# Sequence variants of an antibody Fv against a Bacillota acylphosphatase

The target is an acylphosphatase from Bacillota, possibly one domain of a longer protein.

Target sequence: MVRYFIKVKGKVQGVGFRKYTKKIAKRYNVVGWVRNVADGTVEAEIQGKVNGVDQVIKALNRGSSSSKVRSIEVNKMKGLKKYNSFKIIYNLKV

Starting antibody Fv, numbered sequentially along each chain: VH: EVKLLESGPGLVAPSESLSITCTISGFEFTDSDISWIRQPPGKGLEWLGVIEYDGSTSFNSLFKSRLSITRDNSKSQVFLEMDSLQTDDTAMYYCAKIELYIPFDYWGQGTSVTVSS VL: EIVMTQSPKFMSTSIGDRVNITCKATQNIDFELTWYQQKPGQSPQALIFLTKNRYTGVPARFTGSGSGTDFTLTINNVKSEDLADYFCLQHNSSPYTFGSGTKLEIK

This is the structural model for those sequences.
Amino acid sequence: MVRYFIKVKGKVQGVGFRKYTKKIAKRYNVVGWVRNVADGTVEAEIQGKVNGVDQVIKALNRGSSSSKVRSIEVNKMKGLKKYNSFKIIYNLKV
Amino acid sequence: EVKLLESGPGLVAPSESLSITCTISGFEFTDSDISWIRQPPGKGLEWLGVIEYDGSTSFNSLFKSRLSITRDNSKSQVFLEMDSLQTDDTAMYYCAKIELYIPFDYWGQGTSVTVSS
Amino acid sequence: EIVMTQSPKFMSTSIGDRVNITCKATQNIDFELTWYQQKPGQSPQALIFLTKNRYTGVPARFTGSGSGTDFTLTINNVKSEDLADYFCLQHNSSPYTFGSGTKLEIK
């Protein structure tokens, strides 16, 4: 079981990228969250078995059909969190 | 900080076995997957196999019948054993902490193994 | 198994130049390719993962591109510290295989 924080750069907002990320995470039994960031990037935290998390990272690098992923950054997080699903976080205030 | 150091026999006779120890220092050994890679003189790198933090192993199929990789978490050590060496097994042997997506790849300095009669 | 063919085998270049090093795979490896740098007398160090993503601390003058079977490492504005051997690694399928290598020399 591993937990990663991922930042995705490119044309990744307003193109169904968060829904794509959630779909892929559910397919590979990965939990966590994904959100748009004001700087135009997408951030995600993903947690699961190594093989499932690897598949999500590859899918994020490829991107959804409407997106253009220029690059990704992957950071391994210390320890695990109690997640029960994969959720889209909507920034209601920001 | 993770540091890796290989220790091996230097010279091995043909048809004999090779045993190399990788000693790891640093606070994350028990979280670490350790790979073995070799580099024959004047040639490219060959991936041999990996041992995961939980003891699971995966091997290059070309070497699988001759390889064994084990770990001892209490000593922070990983062991490579290879049987039936031939002269073309002469190489620099490395252990490495390779995490394909993570910025903290670490390689040992390597240990030279010569197979000759 | 997948053979990775690098070109050129040797290259001599000047500081400030732009250098392209290519890897060609015998089978489709999607984008599952890592670039390594090995300076003289040192162990290999990773530069770029999943074709295009620089590891932390790798200068922006190193860029990666390609997909499928054809991949390129580009070094812009070559510096004296870029003297090294460069290798690609495919990790699409076992056995994982490295490219034959490219030696880069600085004039």

Every structure, contact and effect on binding described here is a model's reasonable estimate, and none has been measured.

1. The first variant carries light-chain L50H. Leu50 lies in CDR-L2, where it makes hydrophobic contact with target Asn61, a helix residue. The swap is predicted to weaken binding greatly, and the starting design remains the best design so far. His50 has no reliably predicted placement, so its new contacts cannot be read. A likely reason is that histidine is more polar than leucine and fits poorly where a greasy side chain had been.

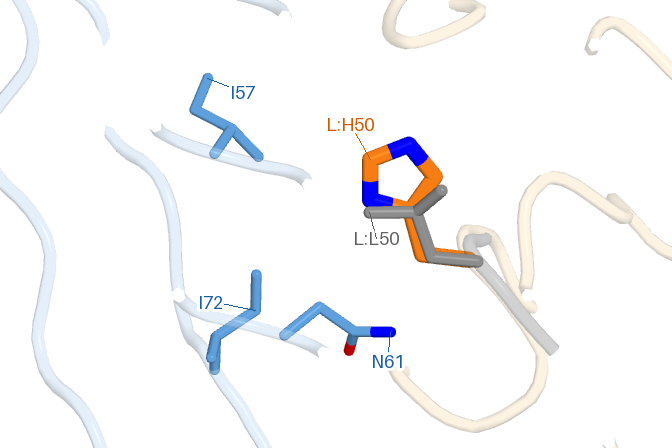
Close-up of light-chain L50H laid onto the earlier design's pose, with the old side chain in gray, the new one in orange and target residues Ile57, Asn61 and Ile72 in blue. Dashes in these pictures mark polar contacts in a single prediction; only those that persist from model to model count as bonds in the text.

2. The next variant carries heavy-chain E99R. Glu99 sits in CDR-H3 and has only marginal contact with target Lys76. The swap is expected to enhance affinity, and it is carried forward. Arg99 forms a salt bridge with target Asp54 and a hydrogen bond with target Tyr4. Nearby, heavy-chain Tyr101 gains contact with target Lys58, while light-chain Glu32 no longer packs against that lysine but keeps its salt bridge to it. The gain plausibly comes from placing a positive charge beside the acidic Asp54.

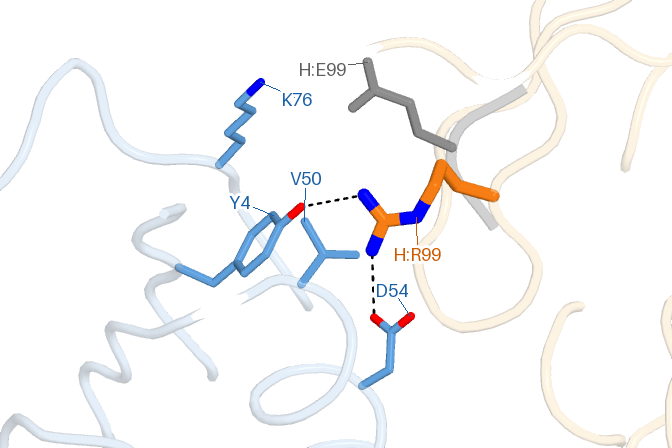
Close-up of heavy-chain E99R with target residues Tyr4, Val50, Asp54 and Lys76.

3. Heavy-chain Y101F is tested on the Arg99 design. Tyr101, also in CDR-H3, packs against target Asp54 and Lys58. Predicted affinity is essentially unchanged, so the swap is not carried forward. Phe101 keeps both contacts, although neighboring heavy-chain Ile102 loses its contact with target Val74. The two side chains differ only by a hydroxyl group, which probably contributes little here.

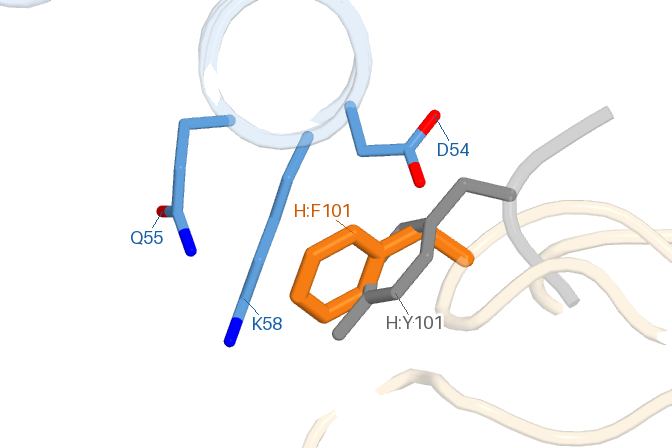
Close-up of heavy-chain Y101F with target residues Asp54, Gln55 and Lys58.

4. This variant combines heavy-chain S58R + Y101F. Ser58, in CDR-H2, has no steady contact with the target; Tyr101 again packs against target Asp54 and Lys58. No clear change in binding is predicted, and the best design so far stands. Arg58 finds no steady target contact either, while Phe101 keeps Asp54 but not Lys58. Arginine's length and charge apparently add little at a position that does not engage the target.

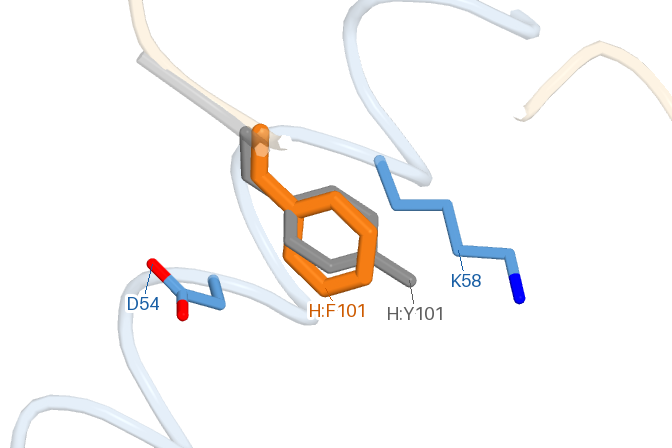
Close-up of heavy-chain Y101F, from the variant that also carries S58R, with target residues Asp54 and Lys58.

5. Two light-chain swaps are made together, E32Y + F49Y. Glu32, in CDR-L1, forms a salt bridge with target Lys58. Phe49, a framework residue beside CDR-L2, packs against target Ile72 on a strand. The pair is predicted to weaken binding by a large margin and is dropped. Neither new tyrosine is placed with confidence. Losing the negative charge opposite Lys58 may contribute, but this variant cannot separate the two swaps.

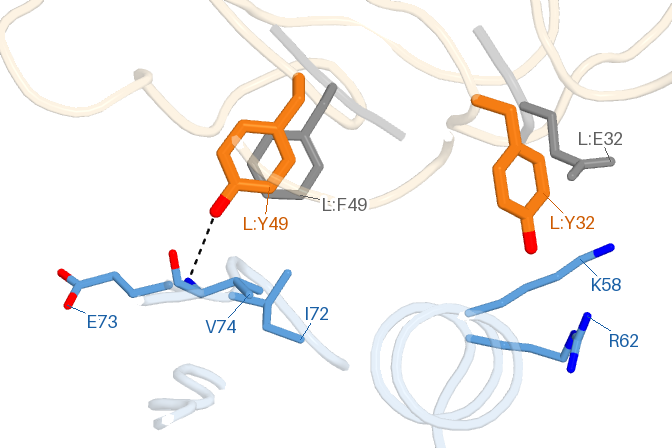
Close-up of light-chain E32Y and F49Y with target residues Lys58, Arg62, Ile72, Glu73 and Val74.

6. Light-chain K52L changes another CDR-L2 residue. The Lys52 side chain hydrogen-bonds to the backbone of target Asn61 and Val69 and packs against target Arg70. A large predicted loss follows, and Lys52 is retained. Leu52 has no dependable modelled position. Leucine's side chain cannot form hydrogen bonds, which is the likeliest explanation.

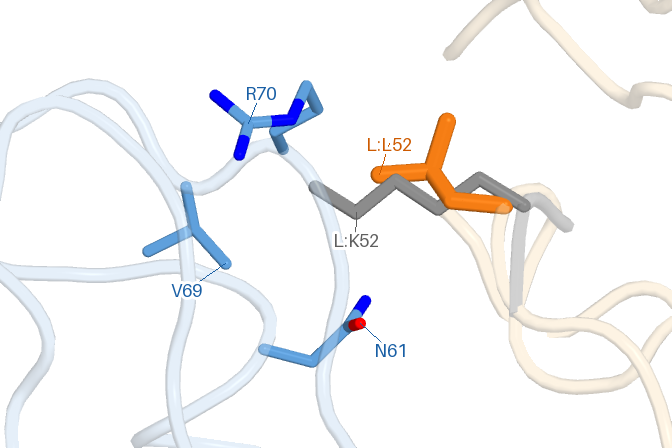
Close-up of light-chain K52L with target residues Asn61, Val69 and Arg70.

7. Four swaps are combined: heavy-chain E28D + S58R + Y101F and light-chain I29V. Glu28 (CDR-H1), Ser58 and light-chain Ile29 (CDR-L1) have no steady target contact, whereas Tyr101 packs against target Asp54 and Lys58. The combination is predicted to strengthen binding, and all four swaps are carried forward. Asp28 now forms a salt bridge with target Lys76, and Phe101 packs against target Asp54, Ile57 and Val74. Heavy-chain Arg99 also packs on target Tyr4 and Asp54. In exchange, heavy-chain Ile102 and Pro103 lose hydrophobic contacts, and heavy-chain Lys97 comes near the like-charged Lys76. Arg58 and Val29 remain without steady contacts. The new charge pair at Lys76 may help, but the gain cannot be assigned to any one swap.

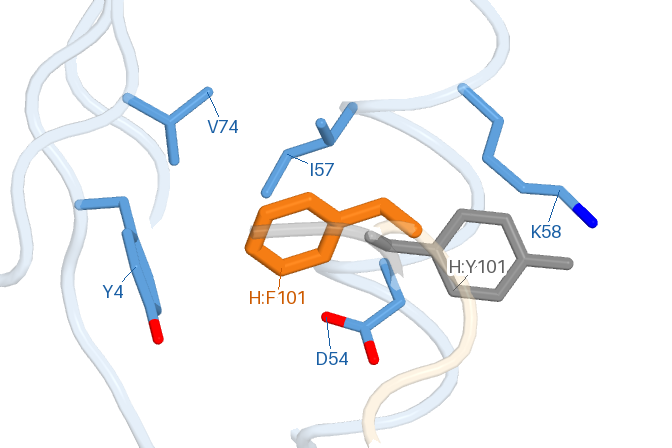
Close-up of heavy-chain Y101F, from the four-swap variant, with target residues Tyr4, Asp54, Ile57, Lys58 and Val74.

8. Heavy-chain D28G replaces the residue that forms the salt bridge with target Lys76. The variant is expected to reduce affinity greatly, so Asp28 stays. Gly28 makes no steady target contact. Arg99 stops packing on target Tyr4 and Asp54, and the backbone hydrogen bond from heavy-chain Leu100 to Asp54 disappears. Heavy-chain Ile102 regains contact with target Tyr4 and Val74, and Phe104 reaches Lys76, evidently without compensating. Glycine has no side chain to supply the lost negative charge, a probable cause of the decline.

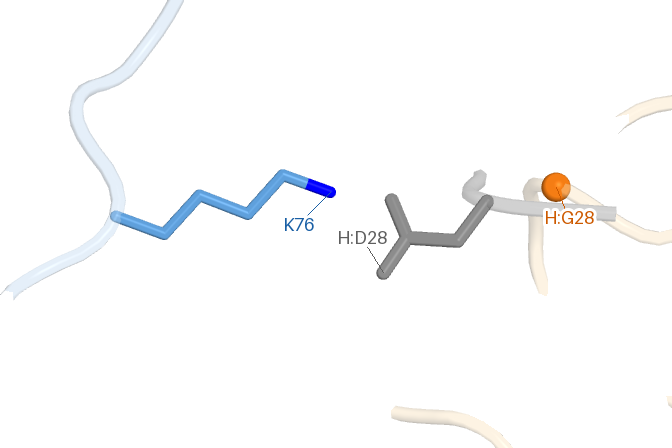
Close-up of heavy-chain D28G with target residue Lys76.

9. Light-chain Y55K alters a CDR-L2 residue, Tyr55, that has no steady contact with the target. The swap is predicted to strengthen binding and joins the best design so far. Lys55 has no steady target contact either, so the contacts do not explain the gain.

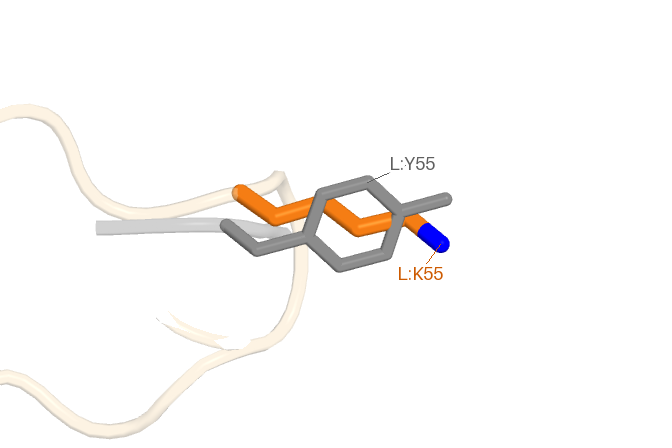
Close-up of light-chain Y55K, with no target residue close enough to be drawn.

10. Light-chain F49Y is now tested alone. In the current design, Phe49 packs against target Ile72 and Val74. Predicted binding weakens greatly, and Phe49 is kept. Tyr49 retains contact with Val74 but loses Ile72. Its added hydroxyl is probably a poor match for this hydrophobic pair.

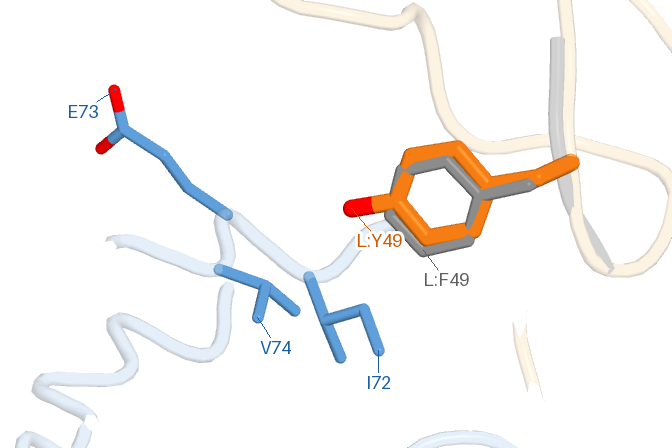
Close-up of light-chain F49Y with target residues Ile72, Glu73 and Val74.

11. Heavy-chain D28E is paired with light-chain F49L. Asp28 no longer holds a steady target contact in the current design, while Phe49 packs on target Ile72 and Val74. The pair brings a large predicted loss and is not adopted. Neither replacement has a confidently predicted position. Leucine is smaller than phenylalanine and lacks its aromatic ring, which may matter at position 49, but the contribution of each swap remains unresolved.

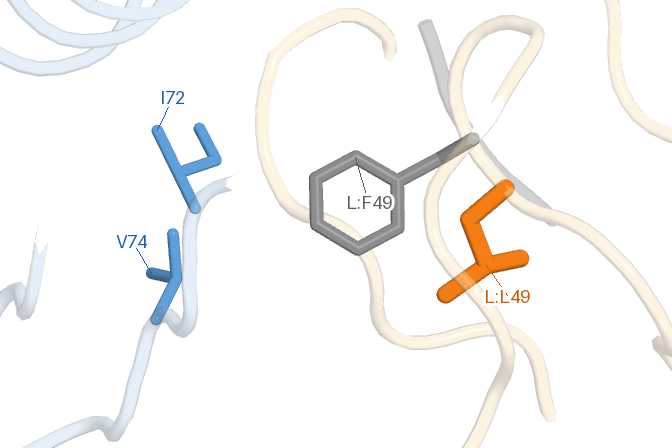
Close-up of light-chain F49L, from the variant that also carries heavy-chain D28E, with target residues Ile72 and Val74.

12. Heavy-chain F101L changes the CDR-H3 residue that packs against target Asp54, Ile57 and Val74. It is expected to reduce affinity by a wide margin, leaving Phe101 in place. Leu101 still touches Asp54 and Ile57, and its backbone hydrogen-bonds to Asp54, but contact with Val74 is gone. Heavy-chain Leu100 gains Lys58 and gives up its own backbone hydrogen bond to Asp54. Elsewhere, Arg99 loses Val50, and light-chain Phe49 loses Ile72. The smaller, non-aromatic side chain probably fills this site less well.

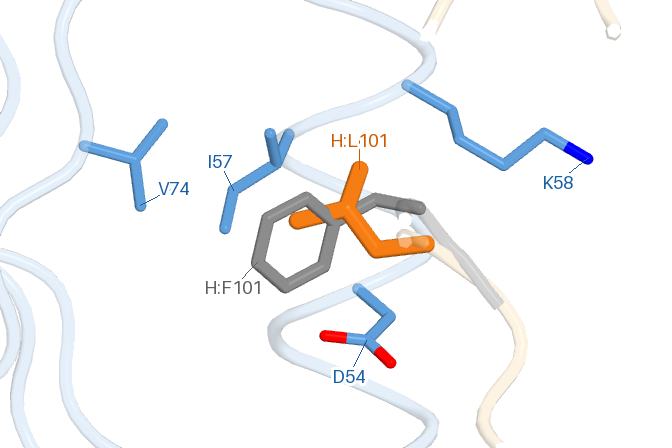
Close-up of heavy-chain F101L with target residues Asp54, Ile57, Lys58 and Val74.

13. Light-chain L50I returns to CDR-L2, where Leu50 now packs against target Lys58 and Asn61. The result is a large predicted loss, and Leu50 is retained. Ile50 keeps Asn61 but not Lys58; light-chain Thr56 gains a hydrogen bond to the backbone of target Val74. Since isoleucine is just as hydrophobic as leucine, the difference in side-chain shape is the more likely cause.

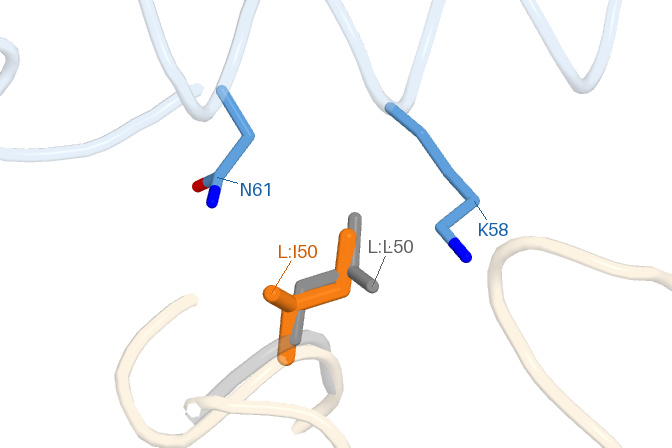
Close-up of light-chain L50I with target residues Lys58 and Asn61.

14. This variant joins heavy-chain F101P with light-chain D30L + E32P + L50P. Phe101 packs against target Asp54, Ile57 and Val74; Asp30, in CDR-L1, forms a salt bridge with target Arg62; Glu32 packs on and forms a salt bridge with Lys58; and Leu50 packs against Lys58 and Asn61. Binding is predicted to be much weaker, and none of the four is carried forward. All four new residues lack a trustworthy modelled placement. The set removes two negative charges that face basic target residues, a plausible part of the loss, though no single swap can be blamed.

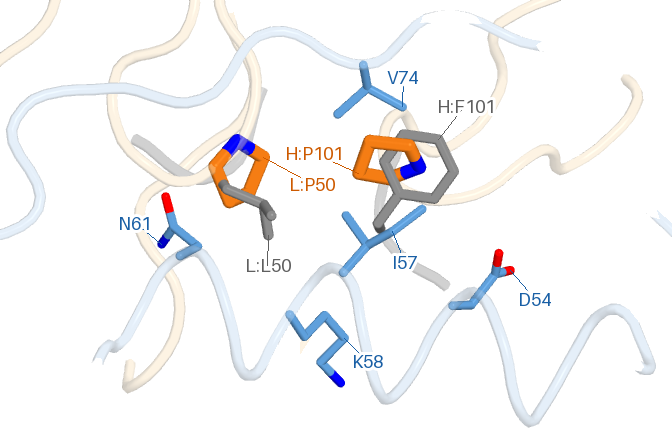
Close-up of heavy-chain F101P and light-chain L50P laid onto the earlier design's pose, with target residues Asp54, Ile57, Lys58, Asn61 and Val74.

15. Heavy-chain I98T is combined with light-chain N92K. Ile98 lies in CDR-H3 and Asn92 in CDR-L3; neither has a steady target contact. Together they are predicted to strengthen binding, and both are carried forward. Thr98 and Lys92 also lack steady target contacts, so the interface offers no explanation, and the gain cannot be divided between them.

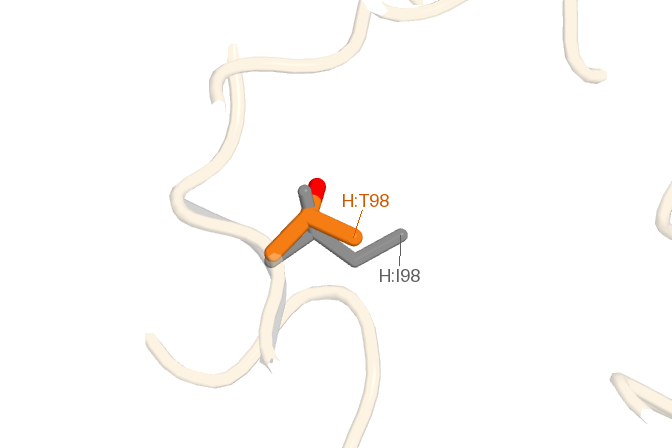
Close-up of heavy-chain I98T, from the variant that also carries light-chain N92K, with no target residue close enough to be drawn.

The variant in paragraph 15 is the best design overall, with a large predicted gain in affinity over the starting design. It combines heavy-chain E28D + S58R + I98T + E99R + Y101F with light-chain I29V + Y55K + N92K.

Final design: VH: EVKLLESGPGLVAPSESLSITCTISGFDFTDSDISWIRQPPGKGLEWLGVIEYDGSTRFNSLFKSRLSITRDNSKSQVFLEMDSLQTDDTAMYYCAKTRLFIPFDYWGQGTSVTVSS VL: EIVMTQSPKFMSTSIGDRVNITCKATQNVDFELTWYQQKPGQSPQALIFLTKNRKTGVPARFTGSGSGTDFTLTINNVKSEDLADYFCLQHKSSPYTFGSGTKLEIK

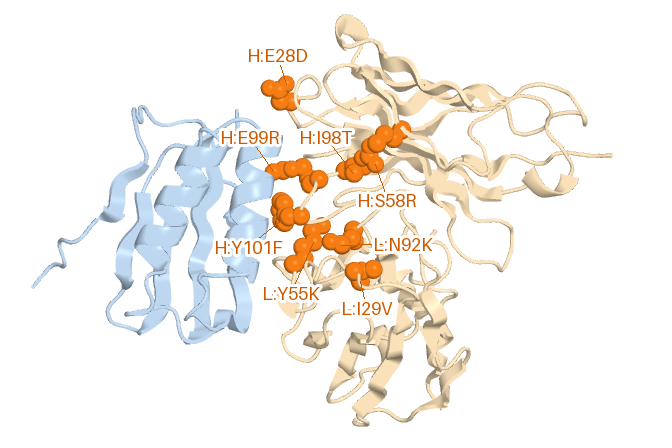
The whole final complex, with the target in pale blue, the binder in pale orange, and the side chains that differ from the starting design shown as orange spheres.

What this target wants from a binder, as far as the predictions show, is charge complementarity around a compact hydrophobic contact. In the heavy chain, they favor Arg99 over glutamate, opposite target Asp54 and near Tyr4. At position 101 they favor an aromatic side chain: phenylalanine and tyrosine are nearly equivalent when compared directly, leucine is much poorer, and proline fails only as part of a combination. Asp28 is strongly preferred to glycine, but its salt bridge with target Lys76 does not persist in later designs, and its advantage over glutamate is never isolated.

In the light chain, the predictions favor Phe49 against target Ile72 and Val74. Tyrosine is clearly disfavored there, while leucine is tested only alongside another swap. Leu50 suits the surface near target Lys58 and Asn61 better than histidine or isoleucine; proline appears only in a combination. Lys52 should keep its ability to hydrogen-bond to the target backbone, which leucine lacks. Acidic residues at positions 30 and 32 complement target Arg62 and Lys58, although their replacements are never tested alone. Asn53 hydrogen-bonds to target Asn61 and to the backbone of Ile72, but no variant tests it.

The predictions therefore advise against removing these charge partners, or altering the size, shape or polarity of the central hydrophobic residues. Positions without direct contact can still matter: light-chain Y55K is favored by itself, and I98T + N92K as a pair, for reasons the contacts do not reveal.